The binder covered a surface of a bacterial MerR-family DNA-binding transcriptional regulator where several helices meet a pair of strands. Lysines and arginines are plentiful there, interspersed with aromatic, aliphatic and other polar side chains.

Target sequence: MKISELCKRTGLSKDGIRHYEQLGLIHSQRQPAGTRFYQDYDEDSLERIEIIQCGKSCGFTLKEIKNIFDCSETDALTLTELRPFLLEKLGELEQRAQEIERMKAIIQRNLADEGC

Starting sequence of the 70-residue minibinder: MTLKEFRDNMALLNAGLIYLAMDENGNLEFILWPEGEDEYETLVTVKPDDEYYAAVYATFEARYDARAQQ

In silico complex, binder last:
Amino acid sequence: MKISELCKRTGLSKDGIRHYEQLGLIHSQRQPAGTRFYQDYDEDSLERIEIIQCGKSCGFTLKEIKNIFDCSETDALTLTELRPFLLEKLGELEQRAQEIERMKAIIQRNLADEGC
Amino acid sequence: MTLKEFRDNMALLNAGLIYLAMDENGNLEFILWPEGEDEYETLVTVKPDDEYYAAVYATFEARYDARAQQ
């Protein structure tokens, strides 16, 4: 499919699609069109973008998602393959939650310090 | 690549009007890709032996690294 159709189906901008391609997260084939060119994207690009968007909603960076794709030997990511990445992210999120709770406690203490 | 080409294409890139991409041979390309169009054209190709290659490459690398960290 061409980039305009991929943008329509994913809700991404052209810049967003090009960004993912430059990072090696999705692939295309350069096709001639007279003196111009277009990029031909396959159905795997749609699936990869859905995984990327889901992973970002869970707090994964694009670099981390690239690592996951590079470690998988198949296009279909299994739960067994994902488990170590999910466990690591959960630990990171738990640490951030503890940091946020510490910051909240400091602010709450200062707000309770009435006129002192 | 001439000084005028460098200045003009860098200005267009910084304004978000064109794209910068690298091919499999390490050539850097300034690409005009109009909004809403599937077809694009290459405006300028900068080969590794070009006197402006190092400056264009540094720009490409900085934009790539910043986006990869998001």

All structures and outcomes here were predicted by a model, not measured, and real binding may differ. Each candidate was made from the baseline, the best design up to that point, and compared with it. Residues belong to the binder unless marked as the target's.

## Candidate 1: E37D/F60Y/R67K

Loop residue E37 formed a salt bridge with target R36. In the second helix, F60 grazed target Q22, while R67 lay against target H19 and made a backbone hydrogen bond to it. The variant's engagement with the target likely remained steady, so the baseline stood. D37 kept the bridge, Y60 rested on target Q22, and K67 stayed against target H19 without the hydrogen bond. These conservative mutations apparently preserved most of the chemistry.

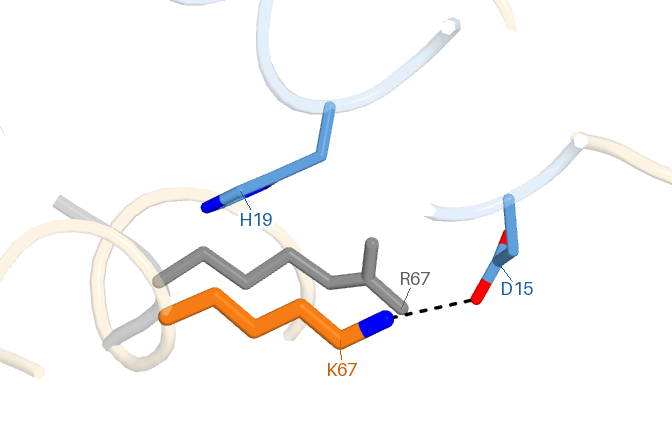
R67K beside target D15 and H19, with the old side chain gray, the new one orange and target residues blue. Dashes in these pictures mark polar contacts in a single prediction; the text follows the consensus of the predictions, so the two can differ.

## Candidate 2: T42I

T42, in the third strand, hydrogen-bonded to target R30. Predicted affinity went up, and T42I entered the baseline. I42 gave up that bond to sit against target F37, and Y40 gained contact with target R30. Isoleucine keeps threonine's strand-friendly branching, and its nonpolar surface probably suited the aromatic ring better.

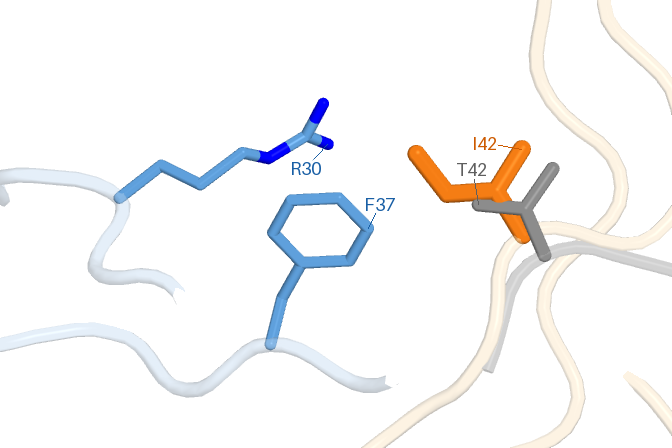
T42I with target R30 and F37.

## Candidate 3: D65E

D65, in the second helix, had no lasting contact with the target. The mutation left computed affinity unchanged and was not kept. E65 found no partner either, which may explain the indifference, although A68 gained a backbone hydrogen bond with target K63.

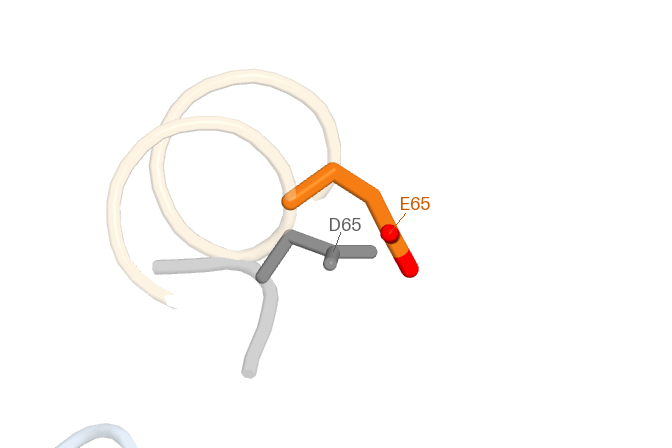
D65E, with the old binder overlaid on the new pose and no target residue near enough to draw.

## Candidate 4: L20N/Y40H/F60Y

First-strand L20 made a backbone hydrogen bond to target Q22, which F60 brushed. Third-strand Y40 paired its backbone with target F37, hydrogen-bonded to target R30 and Q39, and nestled among these residues and target Y38. The variant came out likely far looser than the baseline and was dropped. It could not be placed reliably on the target, so its contacts were unknown. Losing the well-connected tyrosine was a plausible cause, but no mutation was isolated.

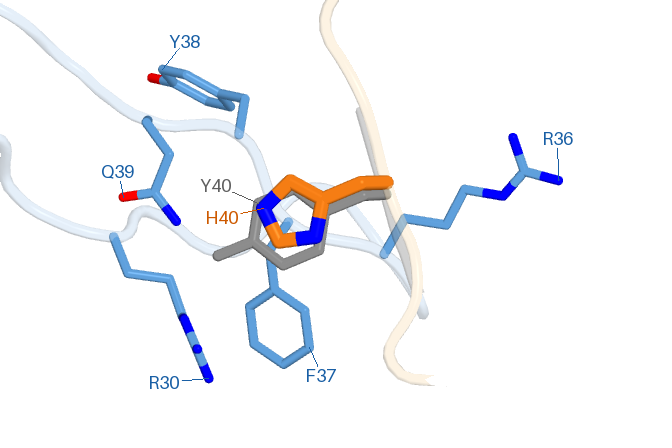
Y40H with target R30, F37, Y38 and Q39.

## Candidate 5: E29Q/W33M/Y64K

Second-strand E29 formed a salt bridge with target R30. Loop residue W33 lay across target I3, K14 and R18, and Y64, in the second helix, met target Q22. Engagement likely held steady, and the baseline stayed. Q29 hydrogen-bonded to target R30, M33 still covered target I3 and K14, and K64 reached target Q22 and L23. Each replacement seemed to do part of its predecessor's job.

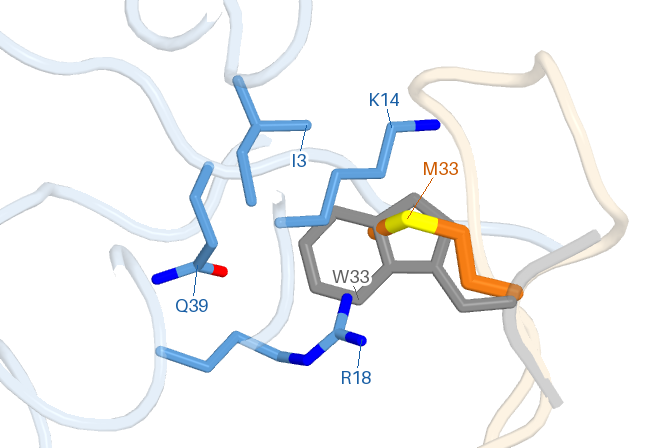
W33M with target I3, K14, R18 and Q39.

## Candidate 6: A21E/A66L

First-strand A21 only skimmed target R18 and Q22, and A66, in the second helix, made no stable contact. Predicted affinity rose, and both mutations were carried forward. E21 formed a salt bridge with target R18 and leaned on target Q22, to which M22 gained a backbone hydrogen bond. The longer, acidic side chain offered the visible explanation, though L66, still without a partner, could have helped indirectly.

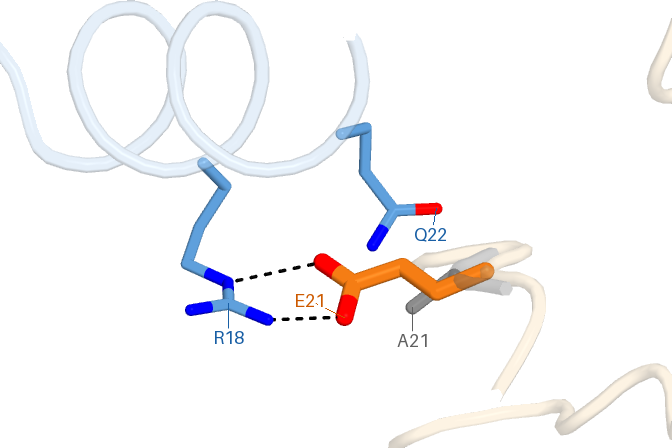
A21E with target R18 and Q22.

## Candidate 7: D38K/E41F/I42R

Loop residue D38 touched target K2 and hydrogen-bonded to both the backbone and side chain of target S4. In the third strand, E41 grazed target R36 and I42 rested on target F37. Together the mutations lowered modelled affinity sharply and were discarded. No dependable pose emerged. Replacing acids and adding positive charges may have caused repulsion from this basic surface.

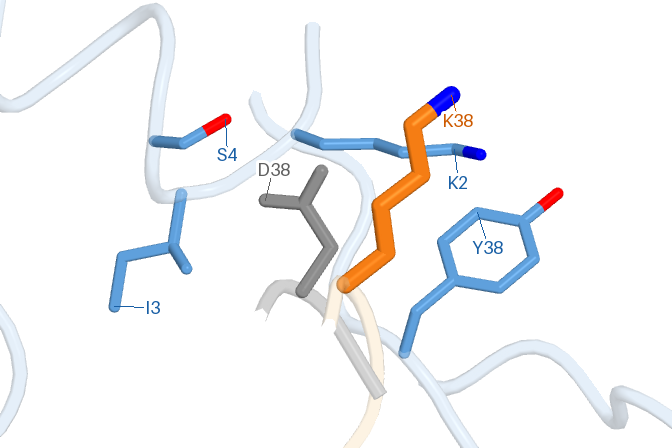
D38K overlaid on the earlier design's pose, near target K2, I3, S4 and Y38.

## Candidate 8: E21N/Y64I/R67I

E21 held its salt bridge to target R18, Y64 now lay on target L23, and R67 contacted target H19. The result was likely a tighter binder, and it became the baseline. N21 hydrogen-bonded to target R18, I64 met target Q22, and I67 spanned target H19 and L23. Backbone hydrogen bonds appeared between Q70 and target L62, and between L20, in place of M22, and target Q22. A more nonpolar helix face probably fitted this patch better, though the credit could not be divided.

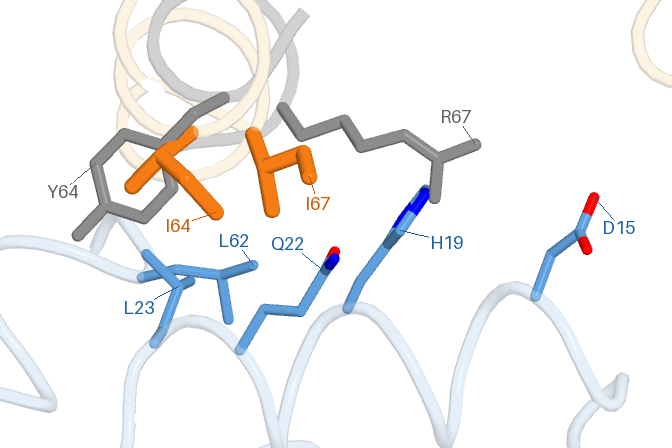
R67I and Y64I with target H19, Q22, L23 and L62.

## Candidate 9: E29Q/Q70V

E29 paired its charge with target R30, and the terminal Q70 bonded backbone to backbone with target L62. Engagement likely faded, and neither mutation was kept. Q29 made a neutral hydrogen bond to target R30, while V70 only brushed target K56, T61 and L62. Since E29Q had been tolerated in candidate 5, albeit in different company, suspicion fell more on the lost terminal bond.

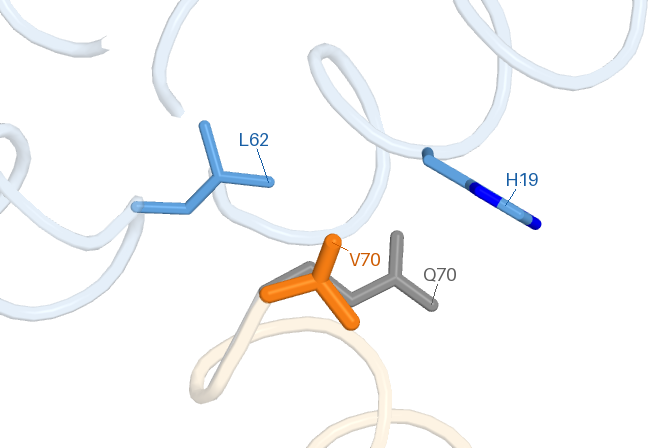
Q70V with target H19 and L62.

## Candidate 10: L20N/I42T/Q70Y

L20 and Q70 made backbone hydrogen bonds to target Q22 and L62, respectively, and I42 covered target F37. Predicted affinity fell steeply, leaving the baseline in place. N20 kept its bond, T42 turned back to target R30, and Y70 scarcely reached target K56 and L62. Undoing the favorable T42I probably contributed, perhaps compounded by the other mutations.

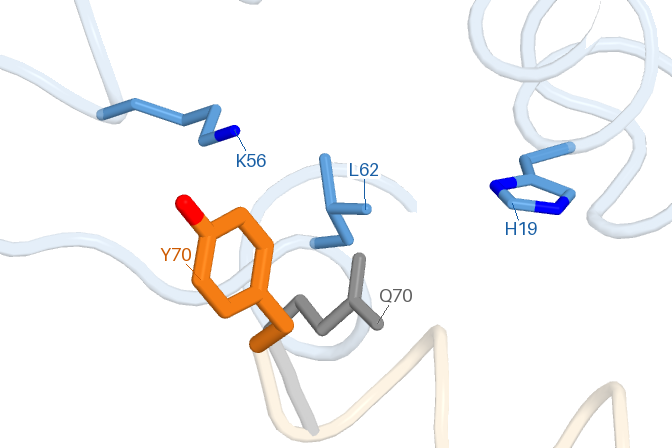
Q70Y with target H19, K56 and L62.

## Candidate 11: D38W/I42L

D38 hydrogen-bonded to target S4, and I42 sat on target F37. The pair lowered computed affinity and was set aside. W38 lay against target K2 and Y38 without those hydrogen bonds, while L42 contacted target R30 and F37. With the nonpolar contact at position 42 preserved, losing the aspartate seemed the likelier cause.

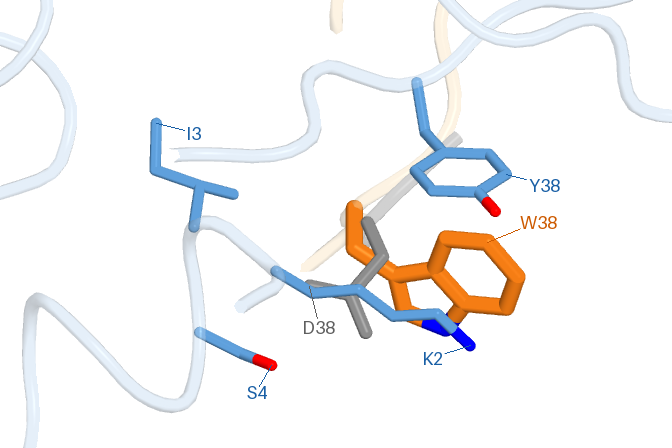
D38W with target K2, I3, S4 and Y38.

## Candidate 12: E39S/I67A/Q70K

Loop residue E39 touched target A33 and formed a salt bridge with target R36. I67 covered target H19 and L23, and Q70 bonded to the backbone of target L62. This binder was likely looser than the baseline and went no further. S39 hydrogen-bonded to target R36, A67 no longer reached target L23, and K70 lost the backbone bond. Any of these changes could have accounted for the decline.

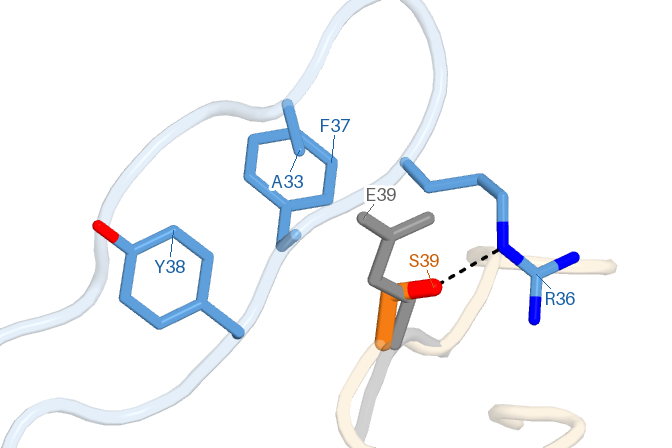
E39S with target A33, R36, F37 and Y38.

## Candidate 13: E39A

E39, which lay against target A33 and bridged to target R36, was here mutated alone. Engagement likely remained steady, and the baseline kept its glutamate. A39 still touched target R36 and made a backbone hydrogen bond to it. The salt bridge therefore looked dispensable, suggesting that candidate 12 had suffered more from I67A or Q70K.

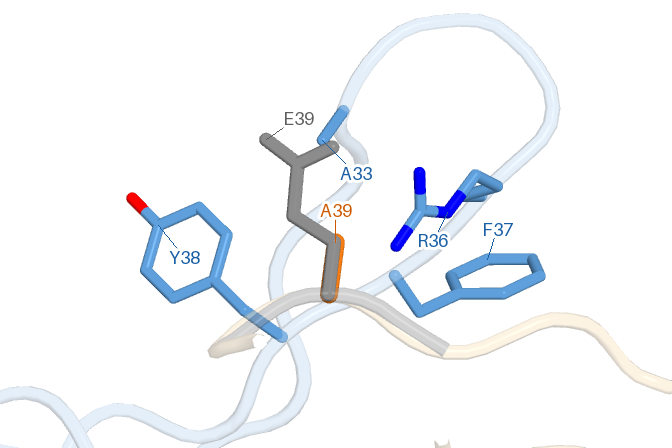
E39A with target A33, R36, F37 and Y38.

## Candidate 14: N21S

N21 hydrogen-bonded to target R18. Predicted affinity stayed about the same, and the mutation was not adopted. The shorter S21 made only glancing contact with target R18 and Q22, while E39 gained a backbone hydrogen bond to target R36. The asparagine's bond apparently added little, or its loss was offset.

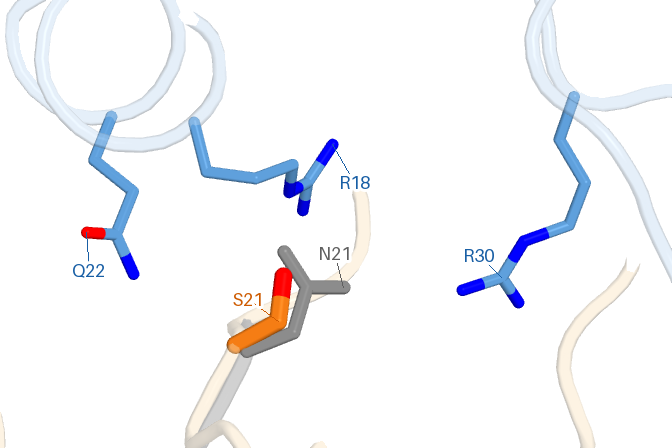
N21S with target R18, Q22 and R30.

## Candidate 15: Y40D/A68D

Y40 sat among target R30, F37, Y38 and Q39, and A68, in the second helix, shared a backbone hydrogen bond with target K63. The mutations cut modelled affinity severely and were dropped. D40 kept its hold on target F37 and bridged to target R18, but lost the tyrosine's other contacts. D68 still engaged target K63, while Y19 and N21 lost their hydrogen bonds to the target. Complementary charge seemingly could not replace the aromatic ring, though A68D may have shared the blame.

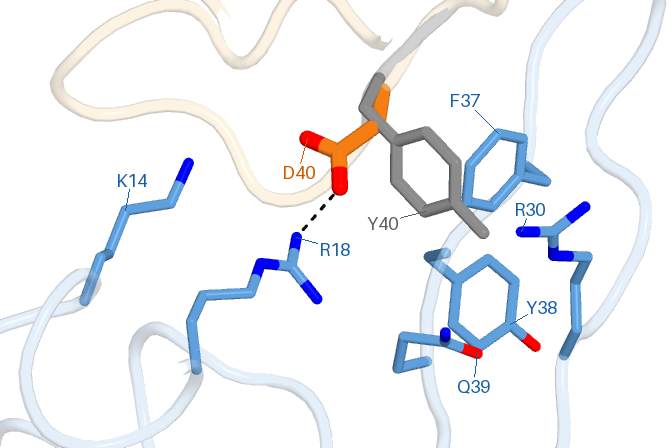
Y40D with target R18, R30, F37, Y38 and Q39.

## Candidate 16: P34Y/D38M

Loop residue P34 made a backbone hydrogen bond to target K14, and D38 bonded to target S4. The variant emerged as likely looser than the baseline, which was retained. Y34 lay against target R36 instead, and M38 touched target I3 and S4 without hydrogen bonding. The lost polar contacts, or a loop made more flexible without its proline, could explain this.

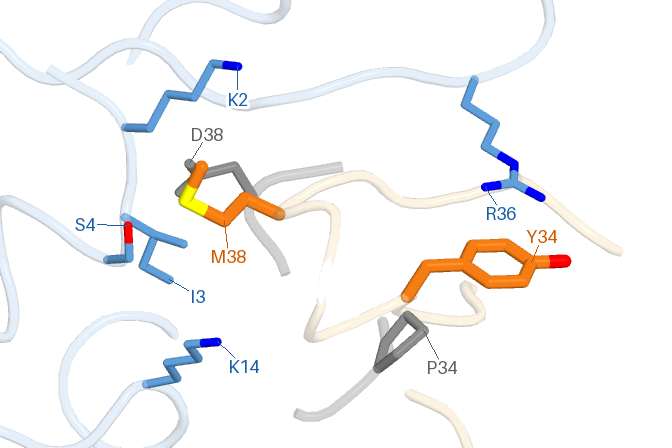
D38M and P34Y with target K2, I3, S4, K14 and R36.

## Candidate 17: E41S

E41 had only marginal contact with target R36. Engagement likely stayed level, and the baseline was unchanged. S41 was just as peripheral, suggesting that this position contributed little despite the nearby positive charge.

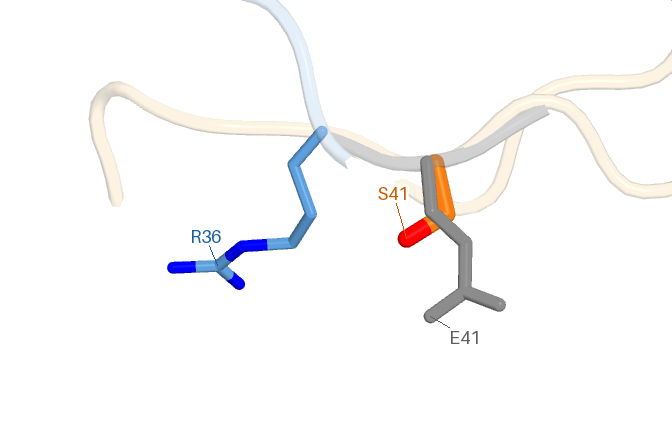
E41S with target R36.

## Candidate 18: E29P/D38L

E29 formed its salt bridge with target R30, and D38 its hydrogen bonds with target S4. Predicted affinity dropped by a large margin, and the variant was rejected. P29 had no persistent contact, L38 merely rested on target K2 and S4, and Y19 and N21 lost their hydrogen bonds to the target. Proline lacks a backbone amide hydrogen and may have disturbed the second strand, adding to the loss of both acids.

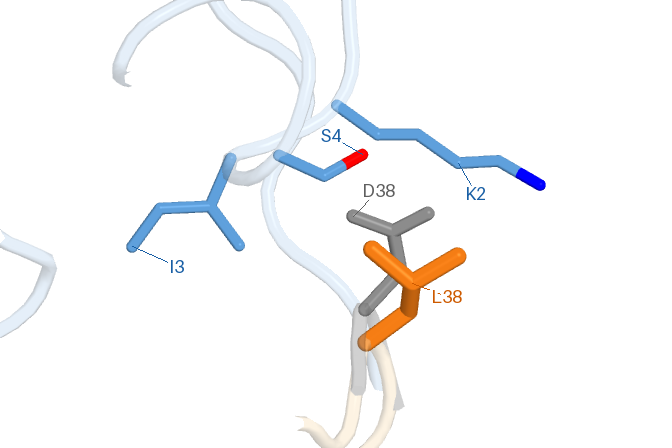
D38L with target K2, I3 and S4.

## The final design and what the target wants

The best design was candidate 8, which carried A21N/T42I/Y64I/A66L/R67I relative to the start. It was predicted to bind far better than the starting design, with a confidently modelled interface.

Final sequence: MTLKEFRDNMALLNAGLIYLNMDENGNLEFILWPEGEDEYEILVTVKPDDEYYAAVYATFEARIDLIAQQ

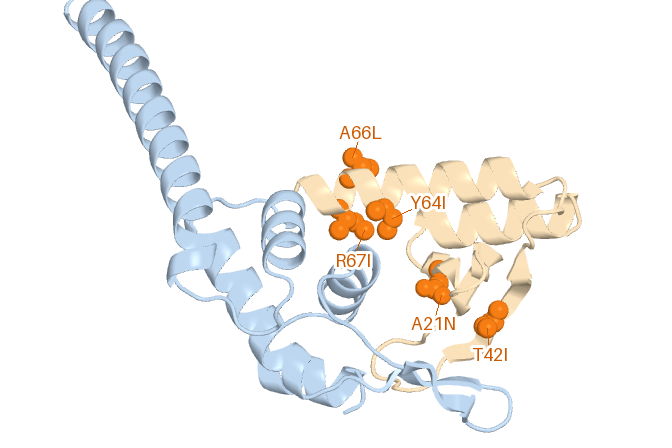
The whole final complex, with the target pale blue, the binder pale orange and side chains that differ from the start as orange spheres.

The predictions favored a tyrosine at position 40, paired by its backbone with target F37 and reaching target R30, Y38 and Q39, alongside a nonpolar residue at 42. T42I was the only mutation to improve the design on its own. At 38 they favored aspartate, whose short acidic side chain can accept hydrogen bonds from target S4 near the start of a helix. Every candidate that replaced D38 or Y40 fared worse, although each carried other mutations too.

In the second helix, the favored design placed isoleucines at 64 and 67 against target H19, Q22 and L23. It also kept Q70, whose backbone bond to target L62 vanished in every candidate that replaced it. Y19, W33 and P34 covered the region around target K14, where a candidate with methionine at 33 was tolerated. Position 29 appeared to suit a polar partner for target R30, while 21 and 41 accepted serine, 39 alanine and 65 glutamate.

The combinations that the predictions disfavored put bulky nonpolar or basic residues at 38, smaller polar residues at 40, threonine or arginine at 42, asparagine at 20, or proline in the second strand. Although this surface is basic, well-placed packing and hydrogen bonds appeared to matter more than negative charge alone.